Fitting an antibody to an archaeal winged helix-turn-helix domain

How does an antibody grip a surface that is mostly charged and polar? This site, on an archaeal ArnR1-like winged helix-turn-helix domain-containing protein, mixes lysines with acidic side chains, a glycine loop and a small hydrophobic stretch of helix. Burying such groups costs them their water, and a binder has to offer something in return. Every structure and binding outcome here is computed, and none is measured.

Target: MSTRRSKIDIIYDMLKAINDKGGKILPTHLLYKSNLSHKRMKEYLDQLMAKELIEETEIKGKKYFILTEQGSKFFVNYMKIKEFTDAFGL

Starting antibody Fv: VH: EVQLVESGGGLIQPGGSLRLSCAASGFTFSKADMSWVRQAPGKGLEWVSVIDDFGDTYYADSVKGRFTISRDNSKNTLYLQMSSLRAEDTAVYYCARIESAALAYWGQGTMVTVSS VL: DIQMTQSPFTLSASVGDRVTITCRASQSIRLNLNWYQQKPGKAPKLLIYAAIVLASGVPSRFSGSESGTDFTLTISSLQPEDFATYYCQQKWGQPSTFGQGTKVEIK

Co-folded model of the target and the binder:
Amino acid sequence: MSTRRSKIDIIYDMLKAINDKGGKILPTHLLYKSNLSHKRMKEYLDQLMAKELIEETEIKGKKYFILTEQGSKFFVNYMKIKEFTDAFGL
Amino acid sequence: EVQLVESGGGLIQPGGSLRLSCAASGFTFSKADMSWVRQAPGKGLEWVSVIDDFGDTYYADSVKGRFTISRDNSKNTLYLQMSSLRAEDTAVYYCARIESAALAYWGQGTMVTVSS
Amino acid sequence: DIQMTQSPFTLSASVGDRVTITCRASQSIRLNLNWYQQKPGKAPKLLIYAAIVLASGVPSRFSGSESGTDFTLTISSLQPEDFATYYCQQKWGQPSTFGQGTKVEIK
């Protein structure tokens, strides 16, 4: 990898991975999609849960990370800003 | 350019079997979640099945146990194996690529008619 | 299962009209709601995803909004190419479900 992601880029990638799965994702799938070490992903997950953007839940005996309503709105707003900045080459 | 081309539709008797194929190009197929959606003549859209990029599969209750979704990533092809076909399975079957949790790209559809 | 109740089933409108189509979910789906347009003999086309985000290449006269479990597609000034059938779809629950459709017809 020739370019390192900023913190905000990593957060965007994690939230996008959850959103792309319809707002719910298995932990092993998020690890794969985030392209982070297990340790680094845990650090970001703790931050995102502390900010109430994601939460843990259990569905039919499996643990998921899910976007909260606040997290969904945050991601959608961020995505709209990113589309705007990308259109201007920023 | 994303392209999805369905094939394998046709006329089949009730109780019969049919396999639909969807040839995909213009994107990294192995990383995409893929879906089948059907539309009976003059009716609305009905979700049929999805297979994710991890190979996990999900089905509508109306087809569970009779239809099998699968993918061959080496051939960039999505499949729907249909068995125990009924008249109510008569529909145009669309292949779709999921992007941002939405059916962002659709094929042209292939018609399946189940009739005596 | 999450039911999507779409209204109206049929809507007559003239070019230039403001058109509003509503979907109500039987339970919370957060922002996991998509809108599609379908013309006769054609595959559906994605218009809006995540309830409010315009898909690439979709004209700005289309917009989406949400309030609780109520979702709205608005066409601010109807154009001749907008006469079509519109569907909502929820992606929160399994199975995913579509609304019944709204046919927008020329008055």

HC and LC mark the antibody's heavy and light chains, each numbered sequentially. Every edit is made on the best design so far and compared with it.

1. Q: What does HC F54W do in CDR-H2? A: It is predicted to be deleterious. HC F54 rests against target H29, Y32 and K33. Tryptophan adds a hydrogen bond to H29 but no longer packs against K33, so the smaller ring may simply fit this helix better. Phenylalanine stays.

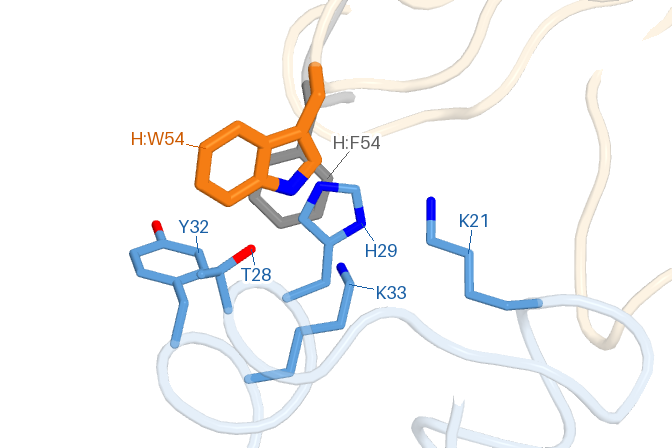
HC F54W beside target H29, Y32 and K33, with the old side chain gray, the new one orange and the target's residues blue. The close-ups each come from a single predicted structure, whose polar contacts are dashed; a bond that most other predictions lack is treated as absent in the text.

2. Q: How does LC R30E, in CDR-L1, fare? A: Predicted affinity falls sharply. The arginine donates a hydrogen bond to the backbone of target L67. Glutamate cannot do that, and it brings its negative charge up against target E69, where repulsion is likely. LC W92 also loses its packing on target K24. The edit is dropped.

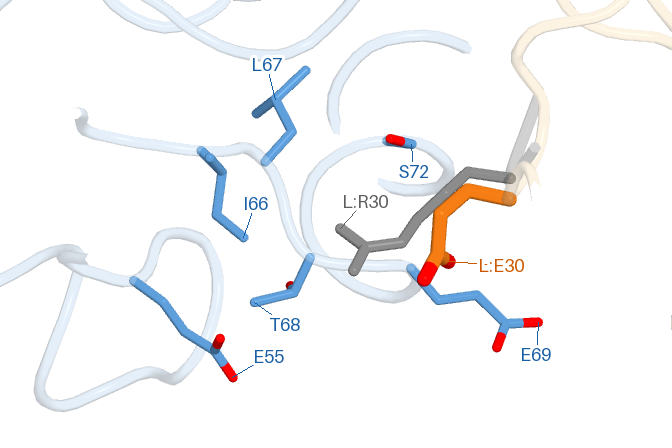
LC R30E near target L67 and E69.

3. Q: What happens with LC N32S, also in CDR-L1? A: It comes out ahead in the prediction. The asparagine only grazes target G22 and G23, and serine grazes just G22. Elsewhere, HC F54 picks up packing on target K21. Asparagine may be an awkward neighbor for the glycine loop, though the contacts explain little. The edit is carried forward.

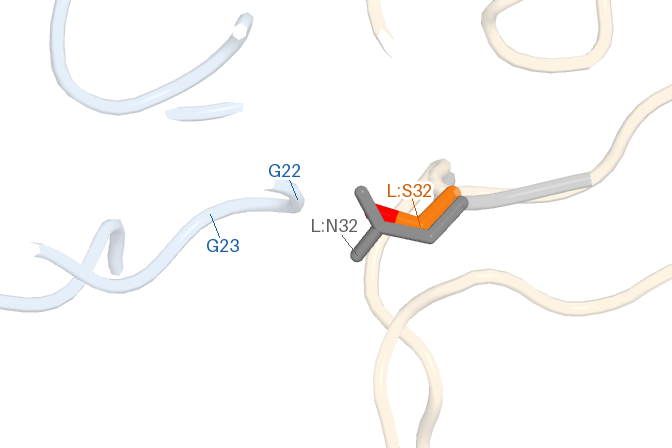
LC N32S next to target G22 and G23.

4. Q: What is the effect of HC A101K in CDR-H3? A: It is predicted to be strongly deleterious. Alanine lies lightly against target N19, D20 and G22. Lysine presses on N19 and G22 without forming a salt bridge, while LC W92 loses its backbone hydrogen bond to target K24 and its packing on target I66. The long, charged side chain probably disturbs the neighboring fit, and alanine remains.

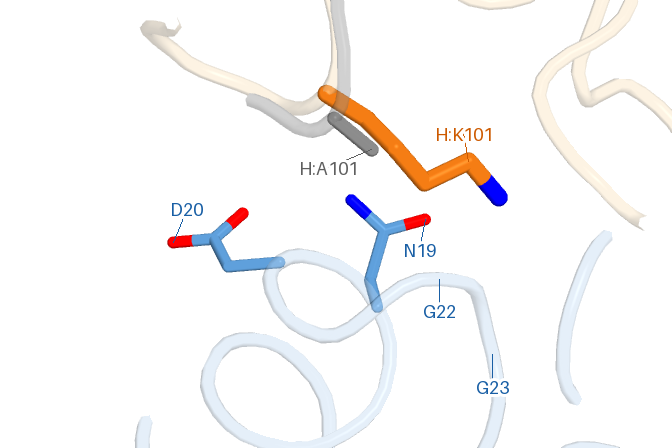
HC A101K among target N19, D20, G22 and G23.

5. Q: Does HC I98L, in the same loop, matter? A: The swap is predicted to be neutral. Neither residue makes steady contact with the target, and the two are alike in size and hydrophobicity. Isoleucine is retained.

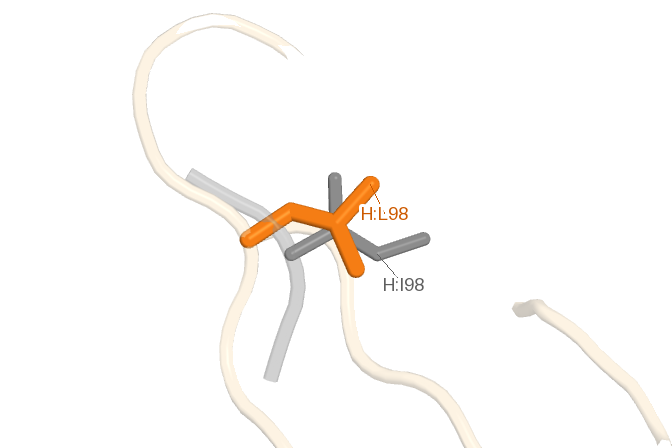
HC I98L, with no target residue close enough to be drawn.

6. Q: Where does LC V53F, in CDR-L2, leave the design? A: Behind, according to the prediction. Valine packs against target K80, and phenylalanine spreads across target V76 and M79 as well. A ring on a hydrophobic patch looks attractive, so the contacts alone do not explain the loss; its bulk may be hard to accommodate. Valine stays.

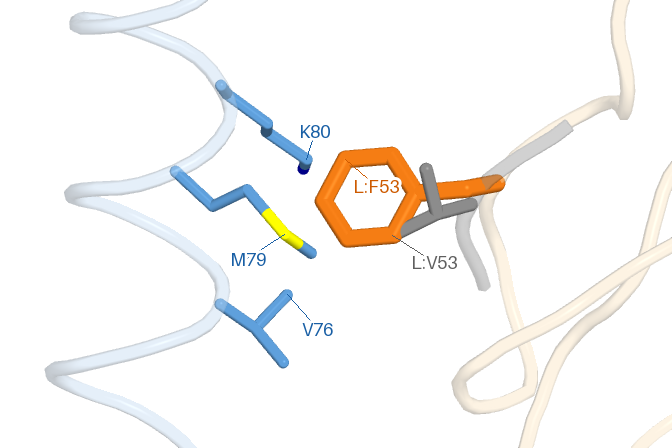
LC V53F against target V76, M79 and K80.

7. Q: What about LC R30K? A: Predicted affinity falls. Arginine hydrogen-bonds to the backbone of target L67 and packs on target E69, whereas lysine only brushes the stretch from I66 to E69, and S72. HC F54 also slips off target K21. Positive charge alone seems insufficient, and the reach and hydrogen bonding of arginine's guanidinium group probably matter. Arginine is kept.

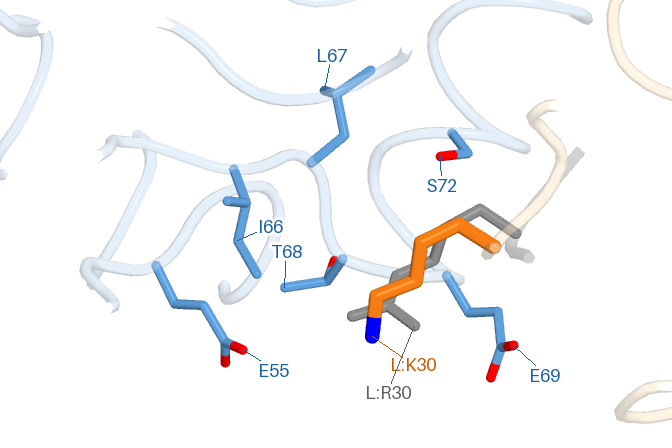
LC R30K alongside target I66, L67, T68, E69 and S72.

8. Q: How does LC V53Y compare? A: It comes out far behind in the prediction. Where valine packs only on target K80, tyrosine reaches M79, K80 and E83 and hydrogen-bonds to E83. Both aromatic residues tried here add contacts and still lose ground, which suggests that the position suits a compact side chain. The edit is discarded.

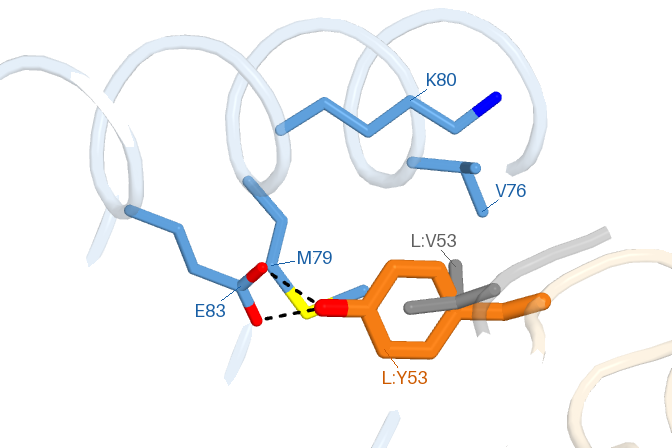
LC V53Y beside target M79, K80 and E83.

9. Q: What does LC I52F do next door? A: The edit is predicted to be deleterious. Isoleucine spans target V76 and K80, but phenylalanine keeps only V76. Around it, LC R30 gains a salt bridge to target E55, LC S32 a hydrogen bond to the backbone of target G22, and LC V53 packing on V76. Meanwhile HC F54 leaves target K21 and LC L31 leaves V76. The ring appears to shift the interface at a net cost, so isoleucine stays.

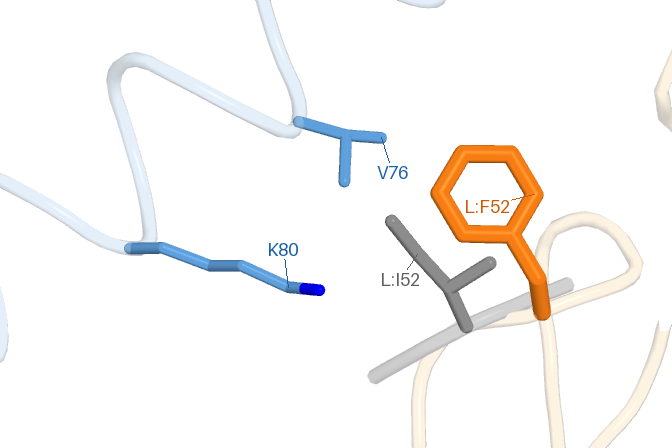
LC I52F near target V76 and K80.

10. Q: What comes of HC S100R in CDR-H3? A: Predicted affinity is about unchanged. Serine makes only glancing contact with target N19 and D20, while arginine forms a salt bridge with target E83. The new pairing may just repay the cost of desolvating and ordering a long side chain. Serine remains.

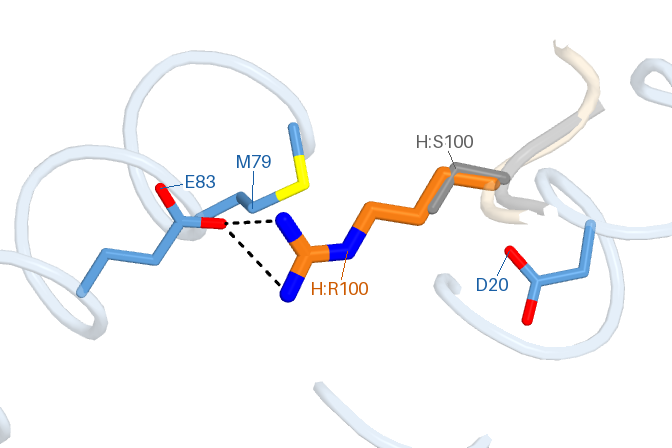
HC S100R with target D20, M79 and E83.

11. Q: How does LC S32M turn out? A: Predicted affinity rises. Serine hardly reaches target G22, whereas methionine packs against both N19 and G22. Glycine leaves its backbone exposed, and a flexible, nonpolar chain can plausibly settle onto it. Since both a smaller and a longer residue outdo the original asparagine in the prediction, size alone is not the rule. Methionine joins the best design so far.

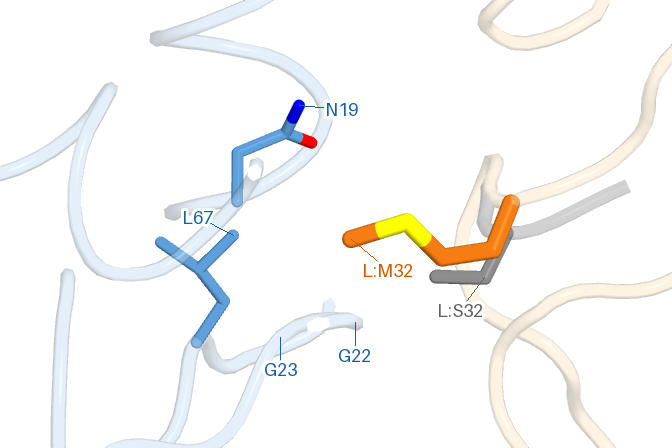
LC S32M by target N19, G22, G23 and L67.

12. Q: What is the result of HC D33W in CDR-H1? A: The design lands far behind in the prediction. Aspartate forms a salt bridge with target K21. Tryptophan packs against that lysine but cannot balance its charge, which is the likely cost. LC W92 also loses its packing on target K24. Aspartate is retained.

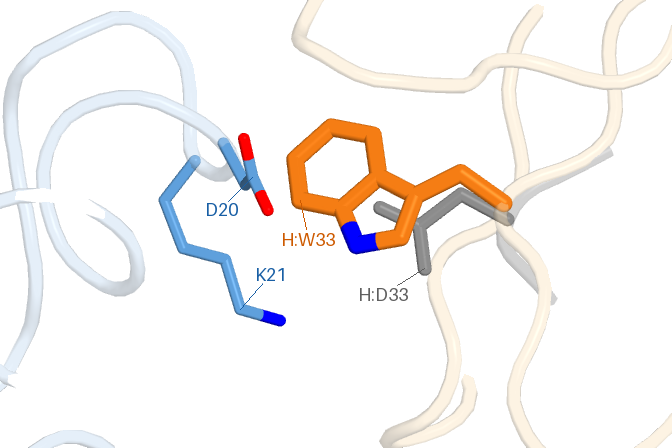
HC D33W next to target D20 and K21.

13. Q: What does HC S100R do with LC M32 in place? A: It is again predicted to be neutral. As before, serine's faint contact with target N19 and D20 gives way to a salt bridge with target E83. The edit is not adopted.

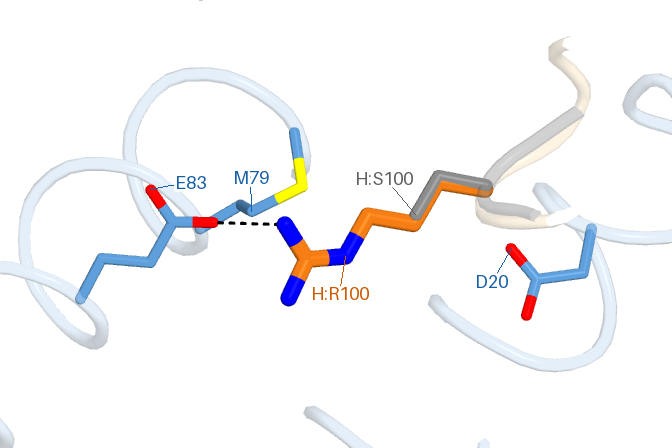
HC S100R near target D20, M79 and E83.

14. Q: How does LC P95L, in CDR-L3, fare? A: It is predicted to be beneficial. Neither residue touches the target steadily, so the effect seems indirect. LC G93 gains a backbone-to-backbone hydrogen bond with target G22 and LC R30 packs on target T68, while LC W92 gives up its backbone hydrogen bond to target K24. Removing proline's constraint may let CDR-L3 settle differently against the glycine loop. Leucine is carried forward.

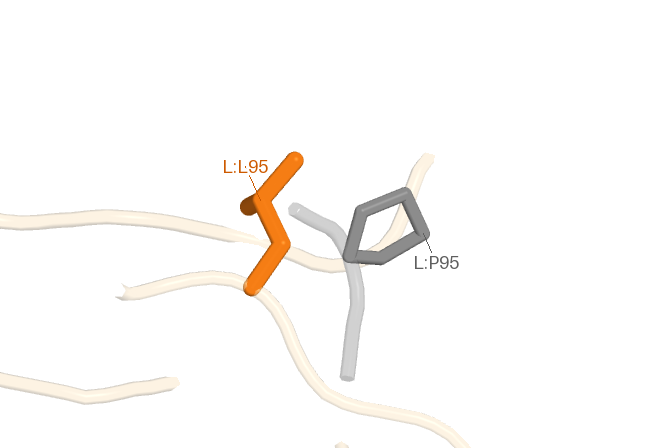
LC P95L, with no target residue near enough to be shown.

15. Q: What does LC L31Q change in CDR-L1? A: The design comes out level in the prediction. Leucine packs on target S72, K73 and V76. Glutamine still packs on K73 and V76, and adds hydrogen bonds with S72 and the backbone of K73. These may do little more than replace bonds to water. Leucine stays.

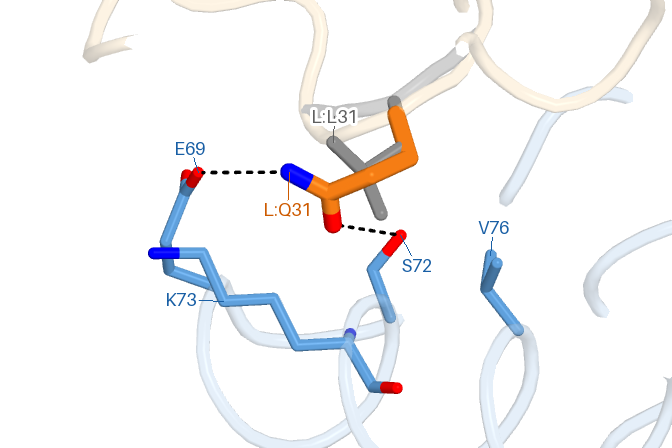
LC L31Q against target S72, K73 and V76.

16. Q: What happens with HC D33R? A: Predicted affinity falls. The salt bridge to target K21 disappears, and arginine lies against target D20, close to the like charge of target K33. HC D53 and HC F54 lose their hold on K21 too, and LC L31 leaves target S72, although LC W92 gains packing on target I66. Together with the tryptophan result, this points to a need for negative charge, and aspartate is kept.

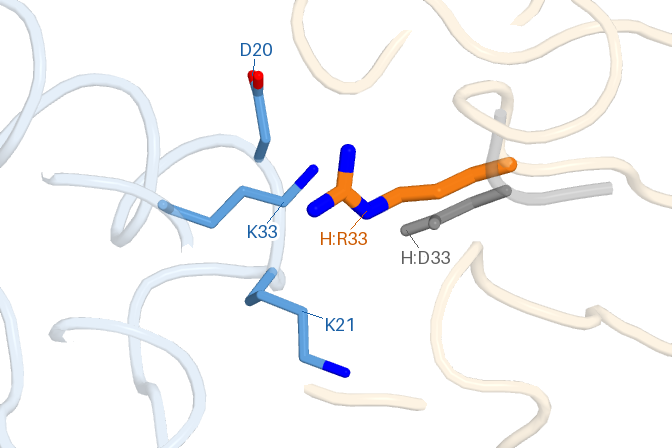
HC D33R among target D20, K21 and K33.

17. Q: And HC S100R, now alongside LC L95? A: Predicted affinity holds steady. Arginine once more reaches target E83, where serine only skims target N19 and D20. In each background tested, this salt bridge brings no clear computed gain, so serine stays.

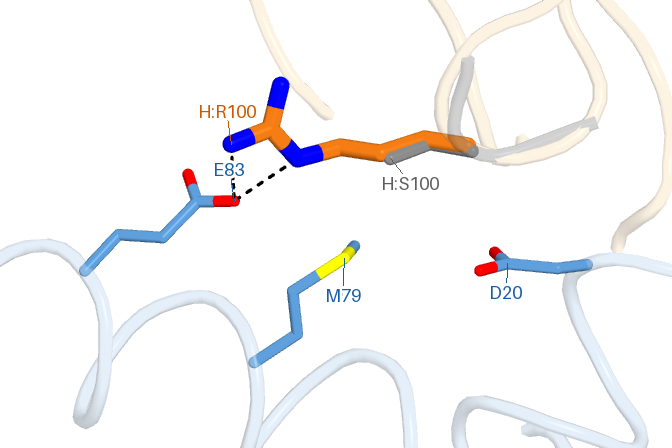
HC S100R shown with target D20, M79 and E83.

18. Q: What does LC S28K do in CDR-L1? A: It is predicted to be neutral. Serine just grazes target E69, and lysine makes no steady contact at all, presumably staying in solvent. A nearby opposite charge does not guarantee a salt bridge. The edit is left out.

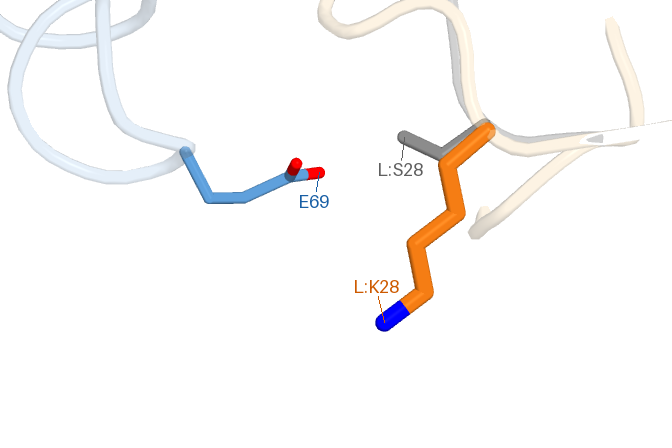
LC S28K near target E69.

The best design overall carries LC N32M + LC P95L, with the methionine reached by way of serine. It comes out far ahead of the starting antibody in the prediction, and its interface is modelled with confidence.

Final antibody Fv: VH: EVQLVESGGGLIQPGGSLRLSCAASGFTFSKADMSWVRQAPGKGLEWVSVIDDFGDTYYADSVKGRFTISRDNSKNTLYLQMSSLRAEDTAVYYCARIESAALAYWGQGTMVTVSS VL: DIQMTQSPFTLSASVGDRVTITCRASQSIRLMLNWYQQKPGKAPKLLIYAAIVLASGVPSRFSGSESGTDFTLTISSLQPEDFATYYCQQKWGQLSTFGQGTKVEIK

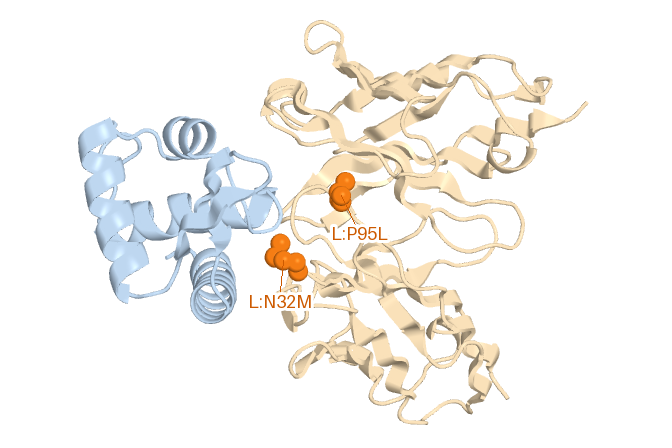
The whole final complex, with the target pale blue, the binder pale orange and the side chains that differ from the start as orange spheres.

What does this target want from a binder? On the heavy chain, the predictions favor acidic side chains facing its lysines: HC D33, D52 and D53 all pair with target K21, and HC D53 also pairs with target K33. Beside them, phenylalanine at HC 54 covers target H29 and Y32.

On the light chain, they favor arginine at LC 30 for the backbone of target L67. The target's glycine loop is best served by methionine at LC 32, packing from LC W92 and a backbone hydrogen bond from LC G93, with leucine at LC 95 apparently helping from behind. The helix bearing target V76, M79 and K80 suits aliphatic residues at LC 52 and 53, supported by LC Y49 and A50, while LC 31 accepts leucine or glutamine.

The predictions argue against giving up the acid at HC 33, placing an acid at LC 30 beside target E69, putting lysine at HC 101, enlarging HC 54 to tryptophan, or using aromatic rings at LC 52 and 53. Extra contacts alone, including a salt bridge to target E83, are no assurance of higher predicted affinity.